Scientist: The target is a Rho-binding antiterminator from Cytophagales, possibly just one domain of it: MKITKRTGPSLLKVEKPYKPISCSFYDYLEAYIIEGSSHKVIYKNEKGSVETIYVKLYDLKTTSGEEFLYLDNGTALRLDKLIGIDEILVDQFPKTC

The starting binder is a 120-residue nanobody: QVQLVETGGGLVQAGGSLRLSCAASGNTSGIRITGWFRQAPGKQRELVAAILRSGIKVYADSVKGRFTISRDNTKGSVYLQMNSLKPEDTAVYYCAATERRPGGPRQEYWGRGTQVTVSS

Predicted structure:
């Protein structure tokens, strides 16, 4: 487990256990990394608010059973915080592999 | 645990066509990406094309419109149809596959490669 990003002061909240996302949605992330293009990334931040950024996806890594998407703006995003990429929503996919 | 075998390489004249095949054996149930990479002498290995289990296809810009990747789910084989070949396509072509389980690490497998030579 490597911490390569600055984190702000902790706010008191309950963090839920990680649940893997759909393998089909994961495939889109892999394809976007391979293509190297910028995408609209929609996610829930640490405060529970929805954020939208336009950014390239550069890597996927698993740390201690949790899967993270690495963005070229320096952000590492746990995959269960993703809401969607462009017009594709995480919830549109069944949770099967 | 997964073995990849490439076939279909050879010598062809510029403007010609070749079809590469990649056969996977072993426990392939976790394979999410299968693709082709190539390496010419003195150059770095580069992506040519990849197909994901979901059906998404990715191509390098240099081959778009000339190469087509496809998969036969019944046989578990992945194909690269190479049309309008150029001398610049001369390289060793490698099949590669990426295995992943939810929450687990990614694992990569590589074939031994097949030579493609495009003569002028």
């Amino acid at each position: 487990m490597k911490i390569t990003k600055r984190t702000g002061p902790s706010l008191l909240k309950v963090e839920k256990p990680y649940k893997p996302i759909s393998c089909s949605f994961y495939d889109y992330l892999e394809a976007y990394i391979i293509e190297g293009s910028s995408h609209k990334v929609i996610y829930k931040n640490e405060k529970g608010s929805v954020e939208t950024i336009y950014v390239k996806l550069y890597d996927l890594k698993t740390t201690s059973g949790e899967e993270f998407l690495y963005l070229d703006n320096g952000t590492a995003l746990r995959l269960d915080k993703l809401i969607g990429i462009d017009e594709i929503l995480v919830d549109q996919f069944p949770k099967t592999c | 645990q997964v073995q990849l075998v490439e076939t279909g390489g050879g010598l062809v004249q510029a403007g010609g066509s070749l079809r590469l095949s990649c056969a996977a054996s072993g426990n392939t149930s976790g394979i999410r990406i299968t693709g082709w990479f190539r390496q010419a002498p003195g150059k770095q290995r580069e992506l040519v094309a990849a197909i994901l289990r979901s059906g998404i296809k990715v191509y390098a810009d240099s081959v778009k419109g000339r190469f087509t990747i496809s998969r036969d789910n019944t046989k578990g084989s992945v194909y690269l149809q190479m049309n309008s070949l150029k001398p610049e396509d001369t390289a060793v072509y490698y099949c590669a596959a990426t295995e992943r389980r939810p929450g687990g690490p990614r694992q990569e497998y590589w074939g031994r490669g097949t030579q493609v030579t495009v003569s002028s």

Numbering runs sequentially along each chain, with no antibody scheme. What is the site like?

Colleague: It centres on a helical stretch of the target, where acidic D27 and E30 lie among C23, Y26, Y28, A31 and I34, with strands and loops nearby. The binder's CDR1 pairs R32 with target D27, CDR2 lies along the helix, and CDR3 pairs R106 with target E30 and D59. Every structure and every effect on binding here is a computed prediction, not a measurement.

Scientist: The first step changes the binder with I33V in CDR1 and V58K in CDR2. What happens?

Colleague: The pair is predicted to strengthen binding and becomes the baseline, the design that further changes build on. V33 rests on target E30, as isoleucine does. Position 58 trades packing on target A31 and E35 for packing on I34 and a salt bridge to E35, which suits a long, positive side chain. The pose also shifts, and binder R100 gains a hydrogen bond to the backbone of target I21, so the credit is hard to assign.

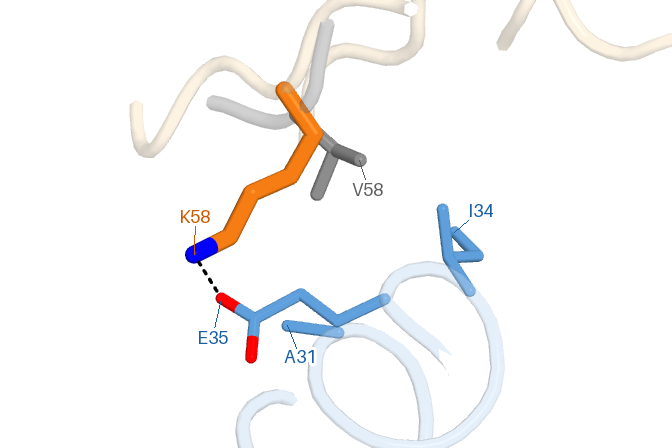
V58K near target A31, I34 and E35, with the old side chain gray, the new one orange and target residues blue. These views use one predicted model apiece and draw its polar contacts as dashes; a bond that most other predictions lack is treated as absent in the text.

Scientist: What about I56P in CDR2 with R100Y in CDR3?

Colleague: That comes out far behind in the prediction. P56 keeps the contact with target Y28. In the baseline, R100 packs on target C23 and Y26, bonds to the I21 backbone and forms a salt bridge with E67. Tyrosine keeps Y26 and hydrogen-bonds to E67, but gives up the rest. Losing a positive charge on this acidic surface is a plausible cost.

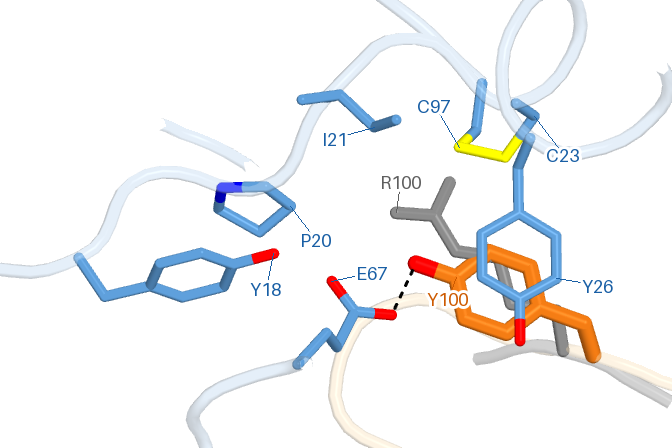
R100Y among target I21, C23, Y26 and E67.

Scientist: And R100Y with T98V, also in CDR3?

Colleague: A much weaker binder is expected. Binder T98 only grazes target E30, so R100 has more to lose. The variant has no reliable docked position, however, so its contacts can't be read.

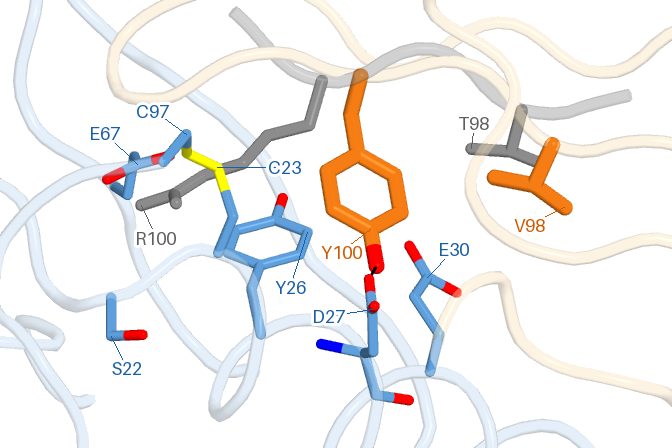
R100Y and T98V near target C23, Y26, E30 and E67.

Scientist: Suppose R100Y comes with K58M.

Colleague: That is expected to hurt badly, and the placement is again uncertain. Both new side chains are neutral, so the binder's salt bridges to target E35 and E67 become impossible.

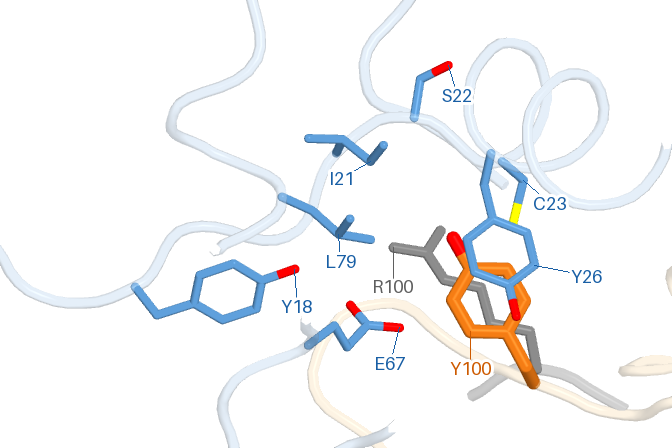
R100Y near target I21, Y26 and E67, with the variant laid onto the baseline pose.

Scientist: How does R100Y do with G103L, further along CDR3?

Colleague: It is predicted to weaken binding greatly, with no trustworthy pose. In the baseline, G103 hydrogen-bonds to target E67 through its backbone. R100Y is common to these large setbacks, which suggests the arginine matters, though it is never changed alone.

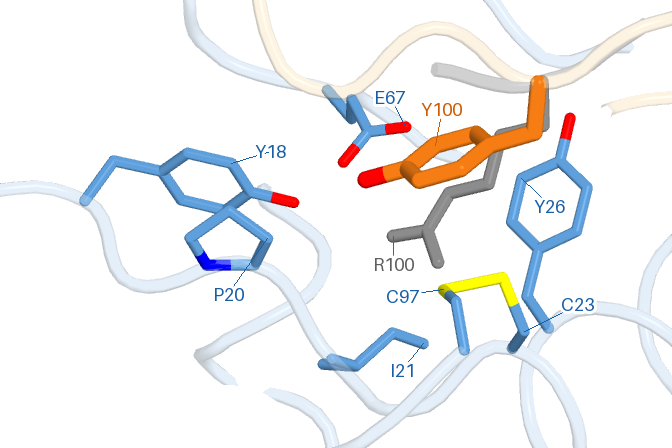
R100Y beside target C23, Y26 and E67, superimposed on the baseline pose.

Scientist: Next, P102I and G103I in CDR3?

Colleague: They are expected to reduce affinity sharply. Binder P102 normally packs on target P20 and C97, next to G103's bond with E67. Replacing a rigid proline and a flexible glycine with beta-branched residues may distort the loop, but no dependable pose is available to confirm that.

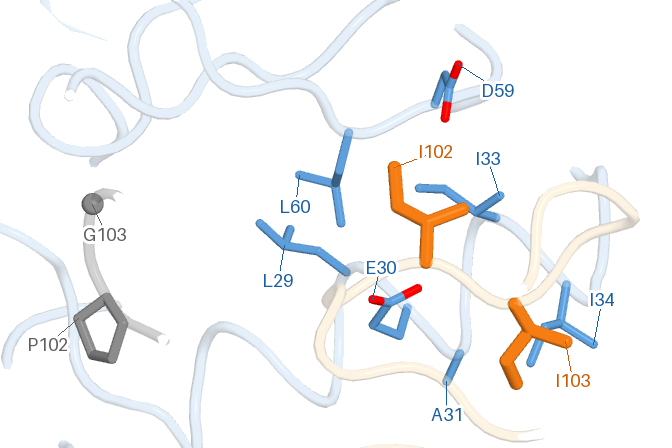
P102I and G103I laid onto the baseline pose, with target E30, I34, D59 and L60.

Scientist: What do G104I and P105K do in the same loop?

Colleague: They come out behind in the prediction. Binder G104 has a backbone hydrogen bond to target T62, which isoleucine reduces to a glancing touch. Position 105 only brushes T62 as either residue. The neighbouring G103 also loses its bond to target E67, so the loop's backbone seems to fit less well.

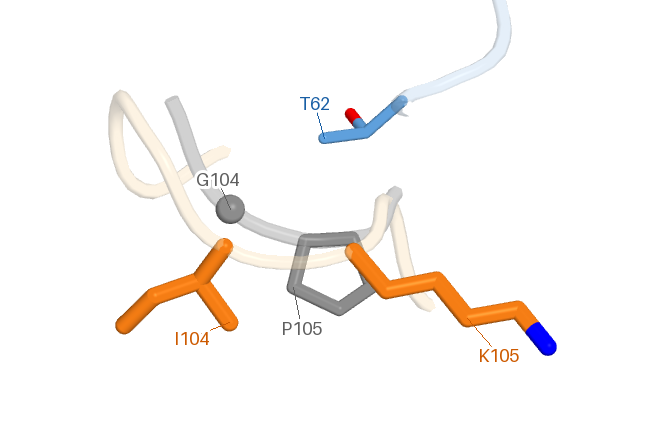
G104I and P105K beside target T62.

Scientist: Take S54L in CDR2 with R106T in CDR3.

Colleague: Predicted binding is far weaker, and the binder can't be placed with confidence. S54 has little contact with target D27 in this baseline, whereas R106 forms salt bridges with target E30 and D59 and packs on L60. Threonine has neither that reach nor that charge, though the leucine may also contribute.

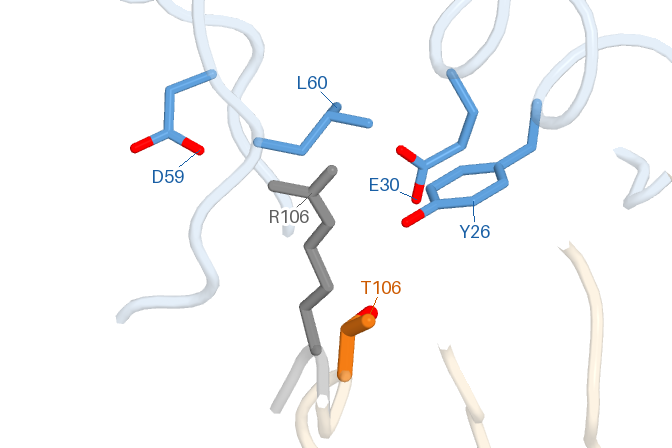
R106T near target E30, D59 and L60, overlaid on the baseline pose.

Scientist: And S54I with G103N?

Colleague: The prediction puts that far behind. I54 does pack on target D27, but N103 has no lasting contact, so the backbone bond to target E67 is gone. Binder P102 also leaves target C97. The extra packing in CDR2 apparently doesn't make up for a looser CDR3.

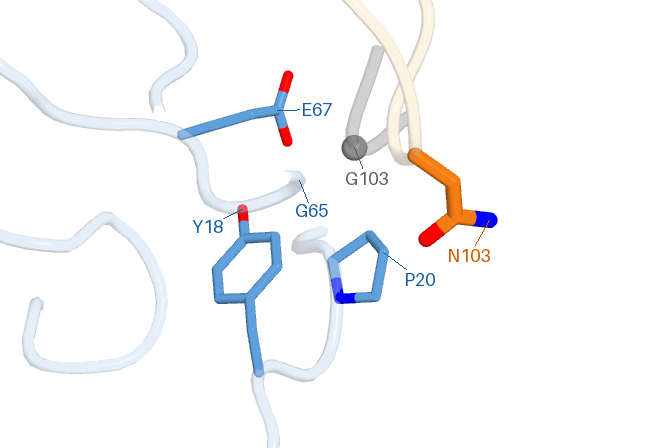
G103N near target Y18, P20, G65 and E67.

Scientist: How about L52M and R53H, both in CDR2?

Colleague: They are expected to hurt a great deal. Binder L52 packs on target D27 and A31, while methionine takes D27 and Y28. Position 53 hardly meets D27 either way. The pose shifts, bringing the binder's framework residues F37 and L47 onto target I34 and E35. Meanwhile binder R32 loses target C23 and Y26, and R100 loses its bond to I21, which looks like a poor exchange.

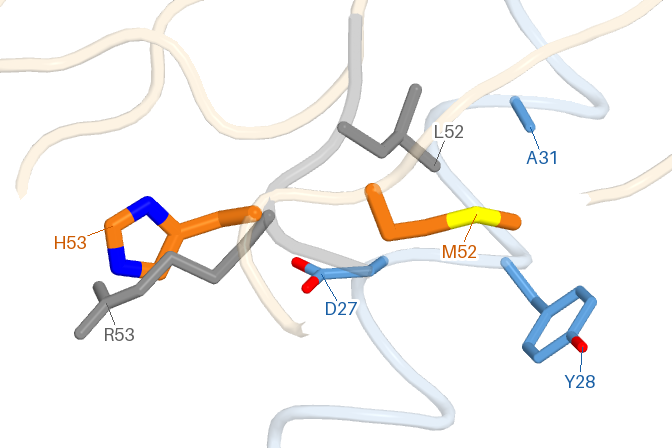
L52M and R53H by target D27, Y28 and A31.

Scientist: What if L52M is paired with R106F?

Colleague: A large drop in affinity is predicted, with no clear pose. Phenylalanine offers bulk but can't replace R106's salt bridges to target E30 and D59. Since L52M also figures in the previous step, either change could be responsible.

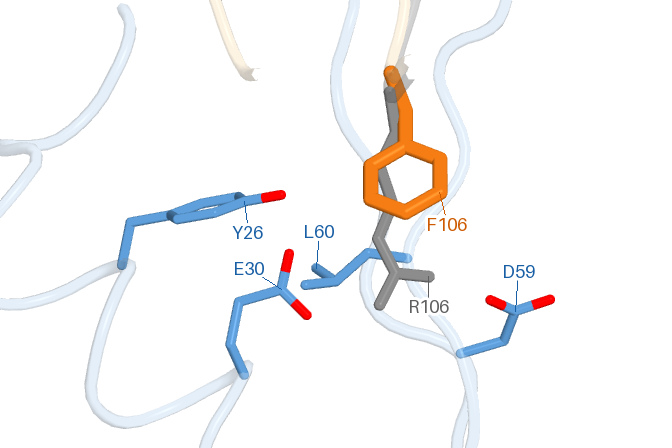
R106F laid onto the baseline pose, near target E30, D59 and L60.

Scientist: Now V33I, restoring the starting residue, with A50G in CDR2?

Colleague: This is expected to be a weaker binder. I33 keeps target E30 and adds I34, while glycine loses alanine's faint contact with I34. Those small differences don't explain the result.

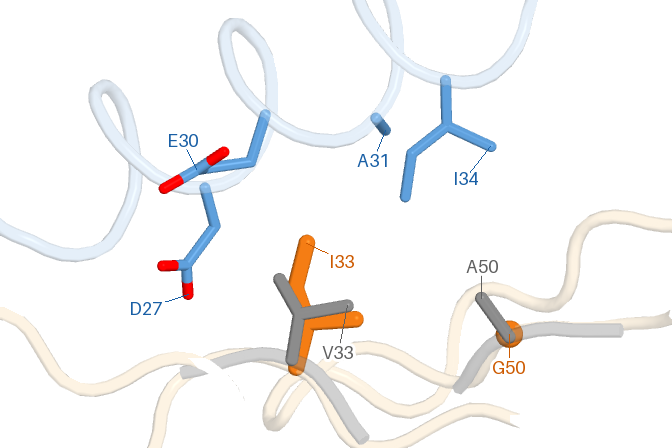
V33I and A50G near target E30, A31 and I34.

Scientist: And R53F with K58M?

Colleague: That is predicted to weaken binding. F53 stays at the fringe of target D27, like the arginine. M58 packs on target Y28, A31 and Y32, giving up lysine's contact with I34 and salt bridge to E35. The pose moves, and binder R32 again comes off target C23 and Y26, so the new hydrophobic packing may come at the expense of the fit elsewhere.

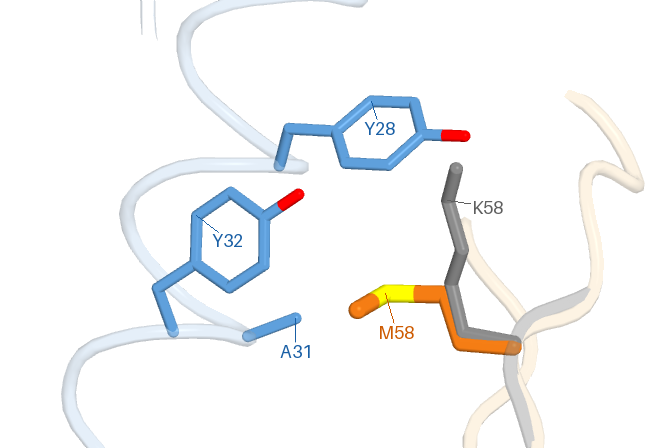
K58M with target Y28, A31 and Y32, the old binder laid onto the new pose.

Scientist: What comes of L52W with G103L?

Colleague: They are expected to enhance affinity, and both enter the baseline. W52 keeps leucine's packing on target D27 and A31, extends it to E30 and I34, and hydrogen-bonds to E30. Tryptophan suits that spot, with a broad ring and an NH to donate. L103 retains the backbone bond to target E67 while packing on Y18, P20, G65 and E67, where glycine has no side chain to offer.

Binder S54 also gains packing on target S24 and hydrogen bonds to D27, although R32 loses target Y26, V33 loses E30, and R100 loses its bond to I21. The two changes can't be separated, but G103L is evidently tolerated here, which points further toward R100Y in their earlier pairing.

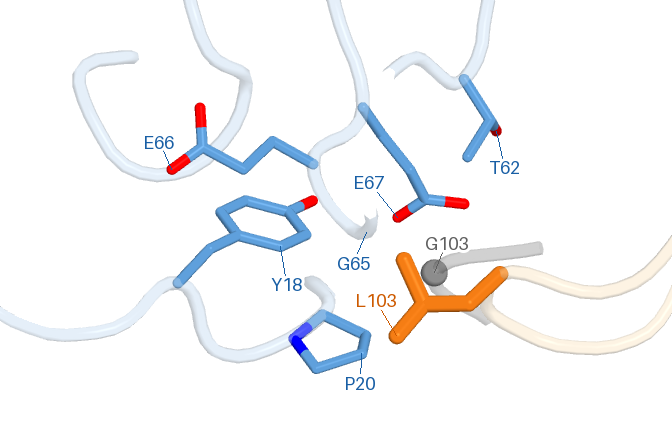
G103L against target Y18, P20, G65 and E67.

Scientist: On that baseline, what about S54A and I56P?

Colleague: They come out ahead in the prediction and are kept too. A54 gives up serine's side-chain hydrogen bond to target D27, but keeps the backbone one and the packing on S24 and D27. It adds packing and a backbone bond with Y28. P56 covers target Y28 and A31, as isoleucine does. A small residue near a rigid proline may let CDR2 sit snugly against the helix. So I56P, too, can work when R100 is present.

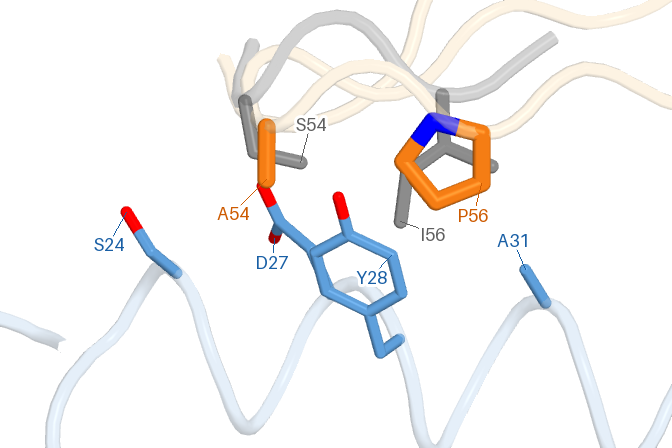
S54A and I56P along target S24, D27, Y28 and A31.

Scientist: And R32S in CDR1 with R106L in CDR3?

Colleague: Those are expected to reduce affinity severely, and no convincing pose emerges. Binder R32 packs on target C23 and pairs with D27, while R106 pairs with E30. Neutral replacements leave both acids without those partners, a likely reason for the loss.

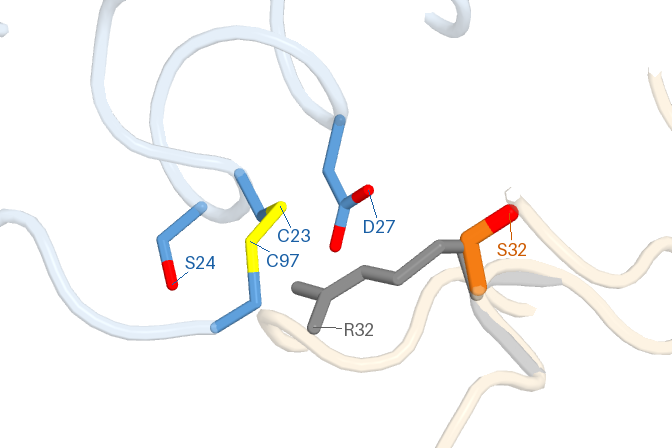
R32S superimposed on the baseline pose, near target C23, S24 and D27.

Scientist: Which design is best overall?

Colleague: The one carrying I33V, L52W, S54A, I56P, V58K and G103L. It is predicted to bind far more strongly than the start, with a confidently modelled interface. Its sequence is: QVQLVETGGGLVQAGGSLRLSCAASGNTSGIRVTGWFRQAPGKQRELVAAIWRAGPKKYADSVKGRFTISRDNTKGSVYLQMNSLKPEDTAVYYCAATERRPLGPRQEYWGRGTQVTVSS

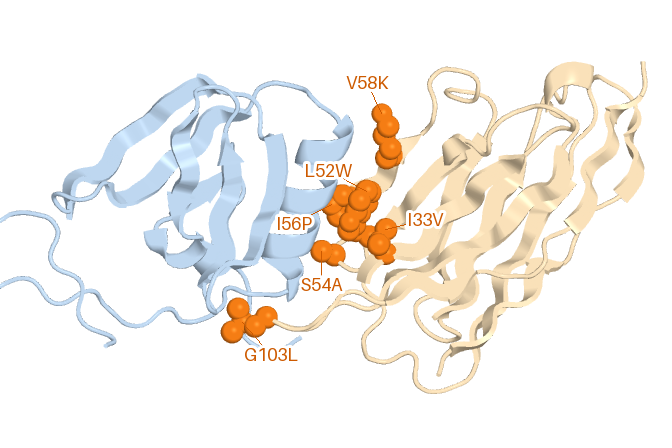
The final complex, with the target pale blue, the binder pale orange and side chains that differ from the start as orange spheres.

Scientist: So what does this target want from a binder?

Colleague: The predictions favor positive charge around the target's D27 and E30. In the final model, binder R32 pairs with D27, R106 with E30, and R100 with both, having moved from its earlier partner E67.

Around that charged centre they favor close packing. In the binder's CDR2, that means a large aromatic hydrogen-bond donor at 52, a small residue at 54 and proline at 56, all against the target helix. Lysine is favored at 58, where it packs on target I34, though its salt bridge to E35 is absent from the final model. In CDR3, P102 covers target P20, C23 and C97, and leucine at 103 fills the patch by Y18, P20, G65 and E67.

They disfavor variants that neutralize R32, R100 or R106, put a bulky residue at 54 or methionine at 52 or 58, or replace P102 or the G104 and P105 pair. Isoleucine and asparagine at 103 also appear only in designs predicted to bind much more weakly. Every step makes its changes in pairs, so each single-position preference remains an inference.